# Side-chain preferences at an antibody interface with a bacterial thioesterase

The target is a bacterial thioesterase, an enzyme of the class that hydrolyses thioester bonds. Its site spans several strands, their neighbouring loops and a helix near the C-terminus.

Target sequence: MPRVFTQTFTVPPDAIDELRHVNNLKYLAWMQDVAIAHSTARGWPLERYLRSGAGFVVRSHAIEYRRPAFLGEEIALHTWVAGFGQRSSPRKYLFRRTRDNQILATAETGWVFVDFRSGQPRDIPDDLRAAFEVVPPEEEEALLAA

Starting antibody Fv: VH: QVQLQESGPGLVKPSETLSLTCTVSGFSLTNFDMHWVRQAPGKGLEWLGVIRYDGNTYYNTPFTSRLTISVDTSKNQFSLKLSSVTAADTAVYYCARQIFSDLRHWGQGTLVTVSS VL: EIVLTQSPDFQSVTPKEKVTITCRASQSISQKLHWYQQKPDQSPKLLIKHADVLFSGIPSRFSGSGSGTDFTLTINSLEAEDAATYYCQQFSIDSFTFGQGTKLEIK

Modelled complex:
Amino acid sequence: MPRVFTQTFTVPPDAIDELRHVNNLKYLAWMQDVAIAHSTARGWPLERYLRSGAGFVVRSHAIEYRRPAFLGEEIALHTWVAGFGQRSSPRKYLFRRTRDNQILATAETGWVFVDFRSGQPRDIPDDLRAAFEVVPPEEEEALLAA
Amino acid sequence: QVQLQESGPGLVKPSETLSLTCTVSGFSLTNFDMHWVRQAPGKGLEWLGVIRYDGNTYYNTPFTSRLTISVDTSKNQFSLKLSSVTAADTAVYYCARQIFSDLRHWGQGTLVTVSS
Amino acid sequence: EIVLTQSPDFQSVTPKEKVTITCRASQSISQKLHWYQQKPDQSPKLLIKHADVLFSGIPSRFSGSGSGTDFTLTINSLEAEDAATYYCQQFSIDSFTFGQGTKLEIK
Repeated sequence: MPRVFTQTFTVPPDAIDELRHVNNLKYLAWMQDVAIAHSTARGWPLERYLRSGAGFVVRSHAIEYRRPAFLGEEIALHTWVAGFGQRSSPRKYLFRRTRDNQILATAETGWVFVDFRSGQPRDIPDDLRAAFEVVPPEEEEALLAA
Repeated sequence: QVQLQESGPGLVKPSETLSLTCTVSGFSLTNFDMHWVRQAPGKGLEWLGVIRYDGNTYYNTPFTSRLTISVDTSKNQFSLKLSSVTAADTAVYYCARQIFSDLRHWGQGTLVTVSS
Repeated sequence: EIVLTQSPDFQSVTPKEKVTITCRASQSISQKLHWYQQKPDQSPKLLIKHADVLFSGIPSRFSGSGSGTDFTLTINSLEAEDAATYYCQQFSIDSFTFGQGTKLEIK
């Protein structure tokens, strides 16, 4: 199974703002959707987090918008786990337009693993760590160079 | 294989312009942010500036009036010009490639001495 | 303008000891901090990214921690090849400043 998770989609009408570009807030929604899809594909759907009593919450997002996207364009959204701290994990994203292979945006989410009852950070379990392969540097670099 | 190689004169006279080139191989400069960092003898690393994938530049504050970073993607080269140099500009100069937020790949460095 | 202050500037250390190096930011930078290692006559190498994530190929004796203004690099059982200068670096869209460095020497 590829270490990088990819979803391809067409920009829908409801993503377009008054300036006829994709609304920048829509990128955040796509980031959350693809992160959930990746976790689900690795055997950690929301239900499993709920049963375990712990899960990831966002501490931060960073997004760099390089080029605008337009209605009807096809986007390949790549996401991967960039590492694990004891209680945290950075996730990276690459939005690429398939027609011309241009990078539309790059992004990163800082996730913190928390106990749902206490709200306090806790150690990420070994079986959760093992569910995700951290992408090696050469693969990350190749995605950006493509 | 990714490689970065700094080149330029090793000796520059005070008040003149220091000019360096970084030649890259194993990748195209398209889509990448590229940096200059220097290190005076026996001192720490000092970030000079970055040229972004789109050609925009950002310089460390002390250098904004003297530093120019430029790129020639067709030659796989980017360059540094530092005007009005003094002995304080004597350093090893490094070029580096940014991958997301980190300076992942570094050249070997080139020593530039500012001396009359 | 963000200033990073490392402590100590220099430390003479014995193999197998635990070593702790600190980096303090003049204002909060969340976890936007990397650690680099530079051995004599070599270019810097990435050691830890995002304050606490070990870079690929770095030995597990290295670890990082911190968020906000106070950050720590730890070497749990020092080895001779760890004699080097260590730099923290903050990053943002337009600024990539380094701490002044911490030099470790083997006794």

Numbering runs sequentially along each chain. Antibody residues are labelled heavy or light, and all others belong to the target. Every structure and effect on binding described here is computed, and none has been tested experimentally.

## 1. Heavy Phe32Tyr

Heavy Phe32Tyr is expected to reduce affinity sharply relative to the starting design. The CDR-H1 phenylalanine rests against Leu144 and Ala145 of the target helix, whereas the variant cannot be placed reliably. A hydroxyl may be costly to bury against this nonpolar patch.

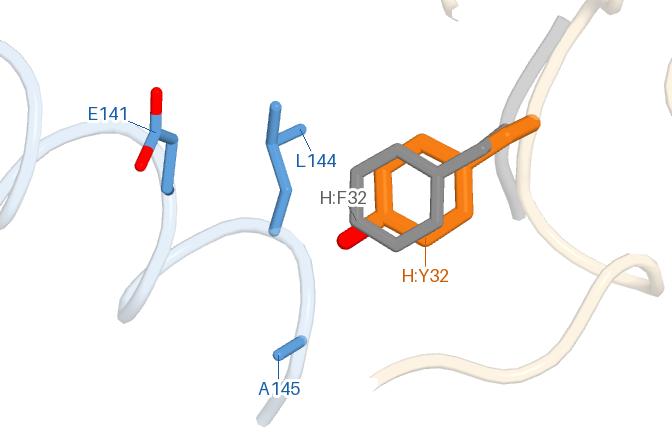
Heavy Phe32Tyr beside Leu144 and Ala145, with the old side chain gray, the new one orange and target residues blue. Throughout, dashed lines are the polar contacts of just the one model drawn; a bond that most other predictions lack is treated as absent in the text.

## 2. Heavy Asn31Tyr + Tyr53Asp + Phe100His + Arg104Lys

With heavy Asn31Tyr + Tyr53Asp + Phe100His + Arg104Lys, the antibody is a far poorer predicted binder. Originally, heavy Asn31 and heavy Tyr53 engage Arg66. In CDR-H3, heavy Phe100 lies against Trp80, Lys92, Glu140 and Leu144, and heavy Arg104 forms salt bridges with Glu140 and Glu141. The variant has no dependable pose, and no single mutation can be blamed.

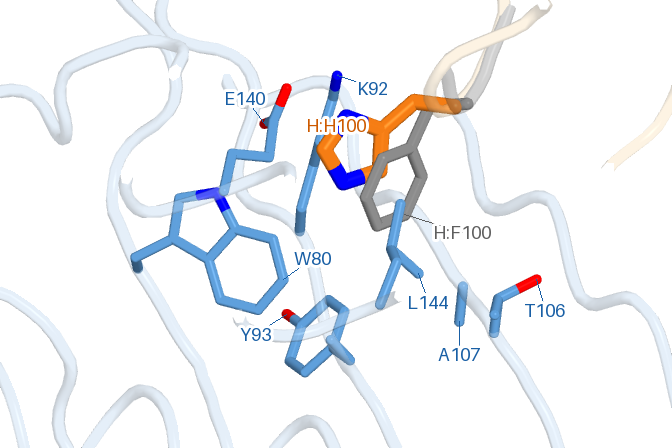
Heavy Phe100His near Trp80, Lys92 and Leu144, with the variant superimposed on the earlier design's pose.

## 3. Heavy Asn31Lys + Arg104Asp, light Gln31Asp + Phe55Tyr

Combining heavy Asn31Lys + Arg104Asp with light Gln31Asp + Phe55Tyr weakens the modelled interaction. Heavy Lys31 leaves Arg66 for the backbone of Ala145 and Ala146, approaching the like-charged Arg96. Light Asp31 in CDR-L1 pairs with Arg59, and light Tyr55 preserves the contact with Pro137. Heavy Asp104, however, loses both glutamate salt bridges, which plausibly outweighs the gains.

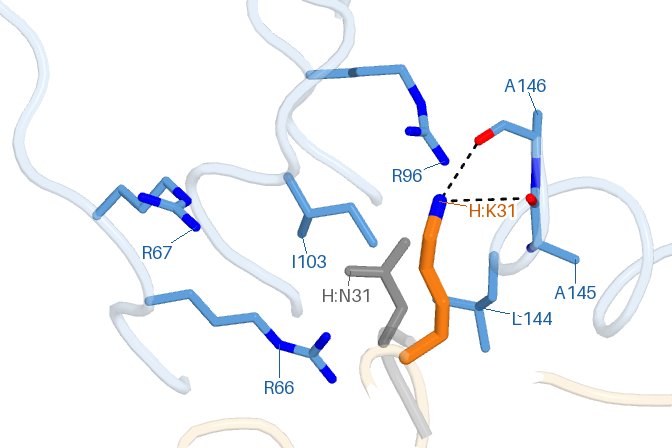
Heavy Asn31Lys with Arg66, Arg96, Ala145 and Ala146.

## 4. Heavy Asn31Gln + Phe32Tyr + Arg104Asp, light Gln31Asp

Heavy Asn31Gln + Phe32Tyr + Arg104Asp, together with light Gln31Asp, is predicted to diminish binding. Light Asp31 reaches Arg59 and Ser60, but heavy Gln31 only grazes Arg66 and Ile103, heavy Tyr32 keeps Leu144 without Ala145, and heavy Asp104 is again disengaged. The penalty is smaller than for heavy Phe32Tyr alone, a difference the contacts do not clearly explain.

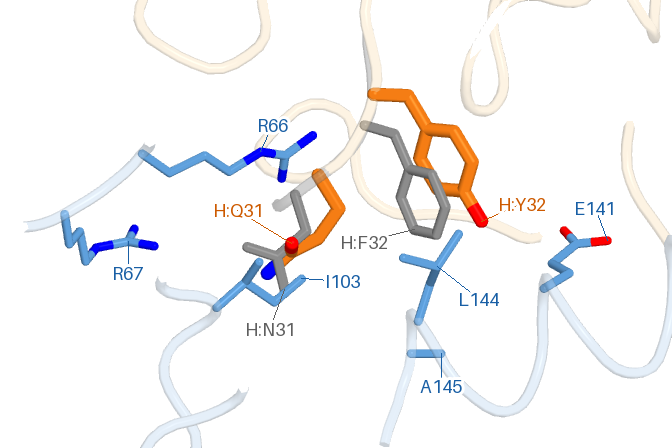
Heavy Asn31Gln + Phe32Tyr near Arg66, Ile103, Leu144 and Ala145.

## 5. Heavy Ile99Phe

Heavy Ile99Phe gives a better predicted binder, which becomes the running best. The CDR-H3 isoleucine touches Glu140, Glu141 and Leu144; phenylalanine keeps these partners and extends to Lys92. Its broader ring probably fills the space between helix and strand more completely, since even charged residues offer methylene groups for packing. Next door, heavy Phe100 gains Thr106 and releases Glu140.

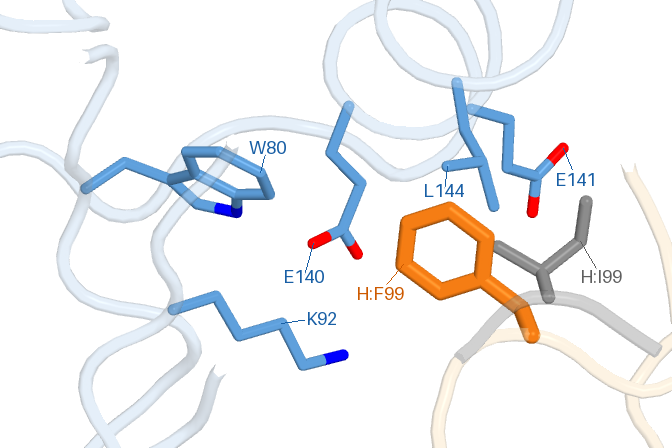
Heavy Ile99Phe among Trp80, Lys92, Glu140, Glu141 and Leu144.

## 6. Heavy His105Trp

The modelled interaction gets much weaker with heavy His105Trp. Tryptophan retains the histidine's hydrogen bond to Glu141 and adds packing there, but heavy Arg104 loses its salt bridge to that glutamate and heavy Phe32 loses Ala145. The bulky indole at the end of CDR-H3 appears to unsettle nearby contacts.

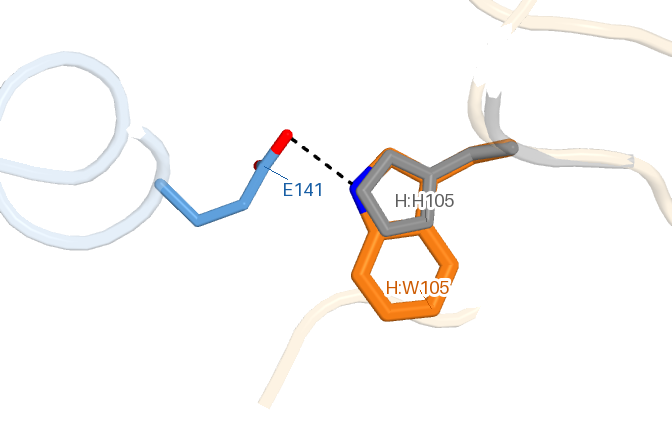
Heavy His105Trp beside Glu141, with the old binder superimposed on the new pose.

## 7. Heavy Asn31Lys + Phe99Leu + Arg104Asn, light Phe55Tyr

Heavy Asn31Lys + Phe99Leu + Arg104Asn with light Phe55Tyr is expected to reduce affinity greatly. Heavy Leu99 gains Pro137 but gives up Lys92 and Leu144, while neutral heavy Asn104 offers only a hydrogen bond to Glu141 in place of salt bridges. Heavy Lys31 reaches Ala146, again near Arg96, and light Tyr55 stays on Pro137. The CDR-H3 losses are the likeliest cause, though neither is isolated.

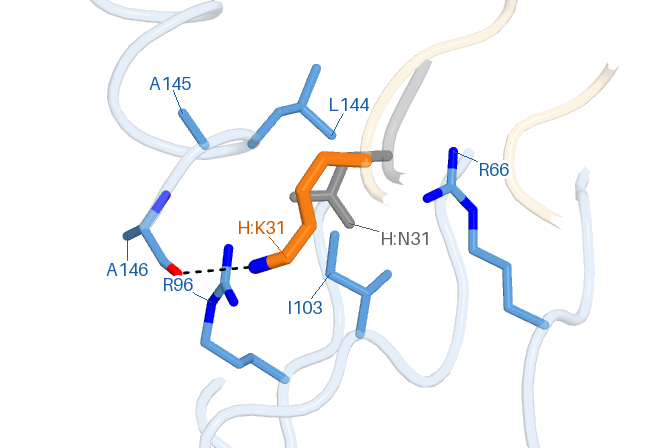
Heavy Asn31Lys near Arg66, Arg96 and Ala146.

## 8. Light Lys49Leu

Light Lys49Leu is predicted to boost binding and is carried forward. The framework lysine hydrogen-bonds to the backbone of Ala82 but sits close to Lys92, whereas leucine makes no persistent target contact. In this setting, relief of charge repulsion may be worth more than the lost bond.

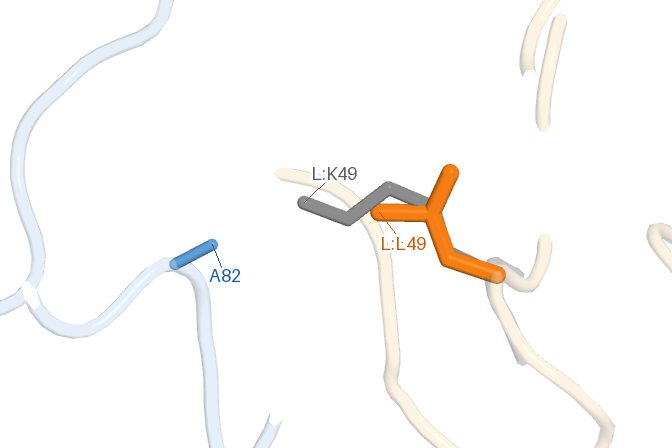
Light Lys49Leu beside Ala82.

## 9. Heavy Arg104Lys

Heavy Arg104Lys yields a much poorer predicted binder than the running best. Lysine keeps the salt bridge to Glu140 but loses Glu141, and heavy Phe32 and heavy Phe99 lose Ala145 and Lys92, respectively. Positive charge alone seems insufficient: arginine's broad guanidinium group can span neighbouring carboxylates more readily than lysine's compact amine.

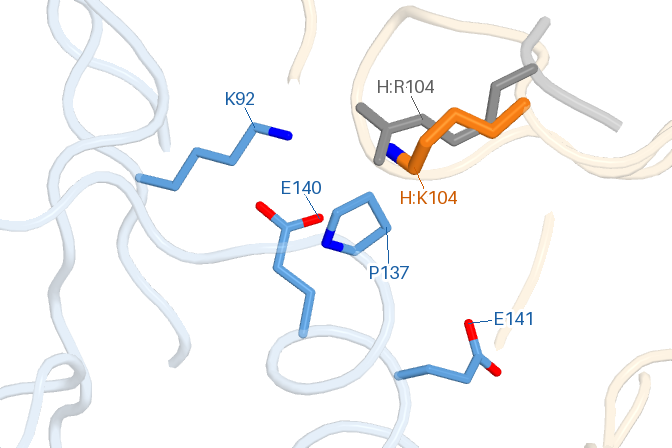
Heavy Arg104Lys with Lys92, Glu140 and Glu141.

## 10. Heavy Arg104Asp

Predicted binding falls steeply with heavy Arg104Asp. No reliable pose emerges, but a short acidic side chain would forfeit the salt bridges and probably repel Glu140 and Glu141. This supports the suspicion raised in trials 3 and 4, although why those combinations suffer less is uncertain.

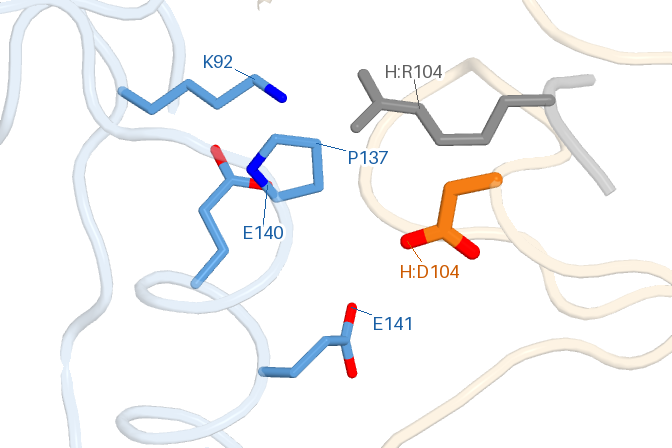
Heavy Arg104Asp with Lys92, Glu140 and Glu141.

## 11. Heavy Asn31Arg + Tyr53Asn + Phe100Leu + Arg104Trp

Heavy Asn31Arg + Tyr53Asn + Phe100Leu + Arg104Trp makes the modelled interaction far weaker. Heavy Arg31 keeps the asparagine's contacts but approaches Arg96, and heavy Asn53 in CDR-H2 trades Arg66 for a hydrogen bond to Glu64. Heavy Leu100 loses Trp80, while heavy Trp104 leaves the glutamates for Pro137. The missing salt bridges probably contribute, but the mutations cannot be separated.

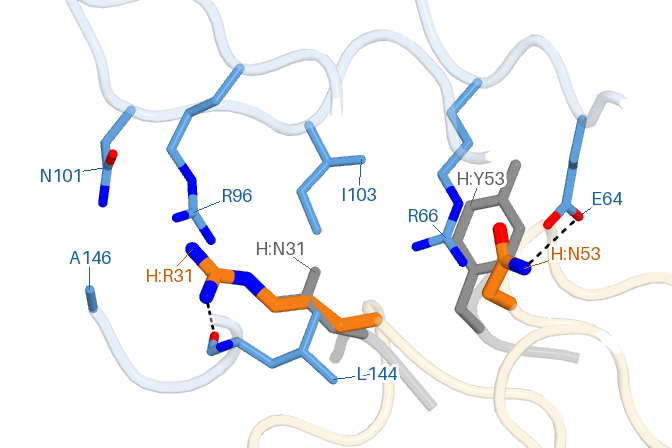
Heavy Asn31Arg + Tyr53Asn near Glu64, Arg66, Arg96 and Ile103.

## 12. Heavy Asn31Lys + Gln98Glu, light Leu49Lys + Asp52Glu

Heavy Asn31Lys + Gln98Glu with light Leu49Lys + Asp52Glu is expected to enhance affinity, and this variant becomes the running best. Heavy Lys31 moves from Arg66, Ile103 and Leu144 to Ala145 and the backbone of Ala146. Heavy position 98 has no lasting target contact before or after.

The restored light Lys49 regains Ala82 and now pairs with Glu140, which may make its charge more useful than before. In CDR-L2, the longer light Glu52 keeps the hydrogen bond to Ser88, lies against Gly85 and adds a bond to the backbone of Gln86. Light Gln31 and light Ser67 also gain hydrogen bonds, to Ser88 and Arg59 respectively. Credit belongs to the combination.

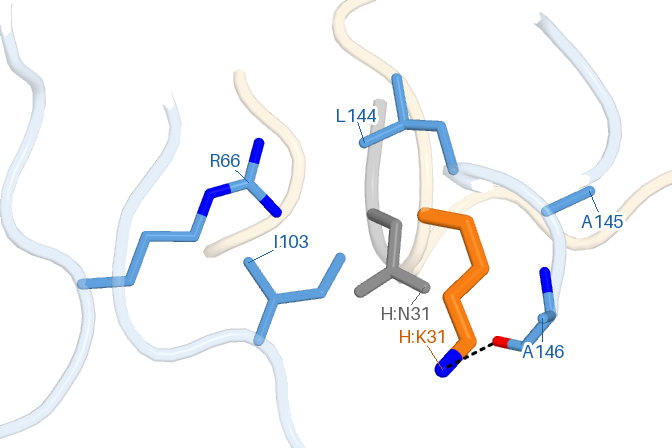
Heavy Asn31Lys with Arg66, Ile103, Ala145 and Ala146.

## 13. Light Glu52Asn

Light Glu52Asn is predicted to diminish binding. Asparagine retains Gly85 and Ser88 but loses the Gln86 backbone, and light Gln31 loses its bond to Ser88. Glutamate's reach probably suits this loop, although the mutation also removes a charge.

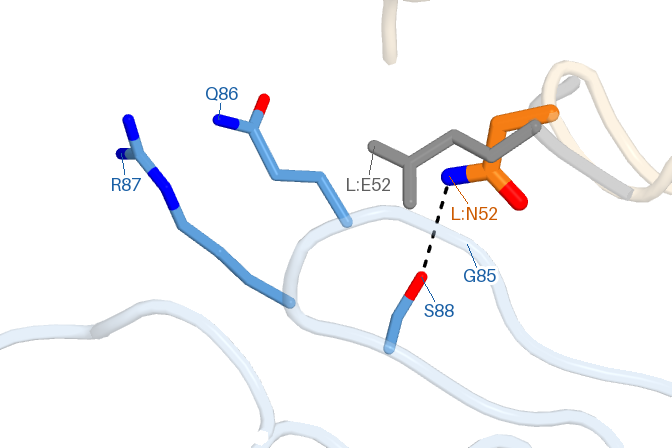
Light Glu52Asn beside Gly85, Gln86 and Ser88.

## 14. Heavy Arg97Lys

With heavy Arg97Lys, the antibody is a poorer predicted binder. Both side chains form a salt bridge from the base of CDR-H3 to Glu141, so the contacts alone do not explain the difference.

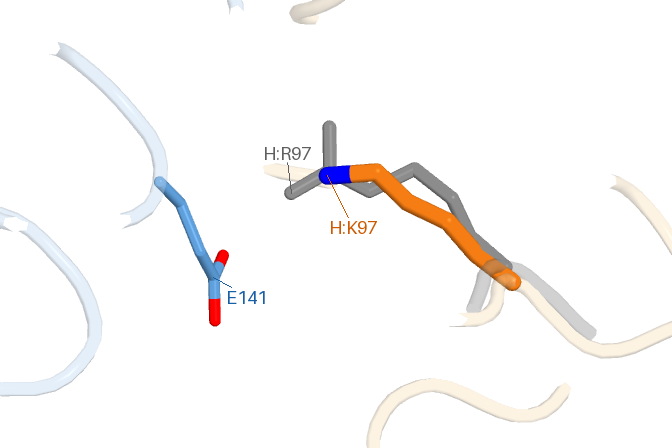
Heavy Arg97Lys beside Glu141.

## The overall best design and the target's preferences

The overall best comes from trial 12 and is a far better predicted binder than the start. It carries heavy Asn31Lys + Gln98Glu + Ile99Phe and light Asp52Glu, with light position 49 back at its original lysine.

Final design: VH: QVQLQESGPGLVKPSETLSLTCTVSGFSLTKFDMHWVRQAPGKGLEWLGVIRYDGNTYYNTPFTSRLTISVDTSKNQFSLKLSSVTAADTAVYYCAREFFSDLRHWGQGTLVTVSS VL: EIVLTQSPDFQSVTPKEKVTITCRASQSISQKLHWYQQKPDQSPKLLIKHAEVLFSGIPSRFSGSGSGTDFTLTINSLEAEDAATYYCQQFSIDSFTFGQGTKLEIK

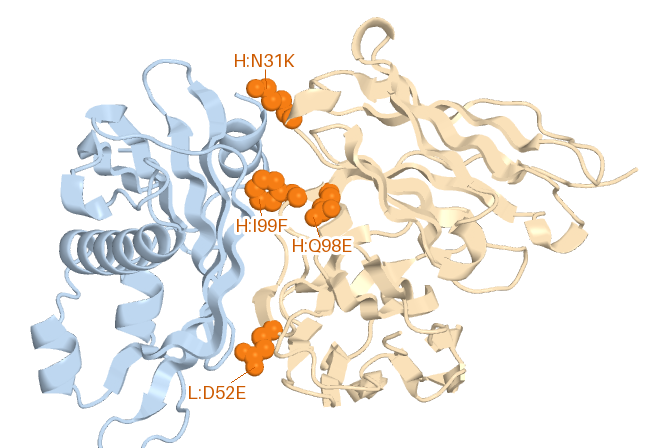
The whole final complex, with the target pale blue, the binder pale orange and side chains that differ from the start as orange spheres.

The predictions favor a heavy chain that meets the target helix with both charge and nonpolar surface. Heavy Arg104 bridges Glu140 and Glu141, supported at Glu141 by heavy Arg97 and heavy His105. Phenylalanine is preferred at heavy 32, against Leu144 and Ala145, and at heavy 99, between the helix and Lys92. Heavy Phe100 covers Trp80, though it is varied only in combinations.

On the light chain, the models favor glutamate at position 52 for the loop around Gln86, while lysine at 49 appears acceptable when it can pair with Glu140. The changes they disfavor are a hydroxyl on heavy Phe32, tryptophan's bulk at heavy 105, a short neutral amide at light 52, and replacement of heavy Arg97 or Arg104, even by lysine.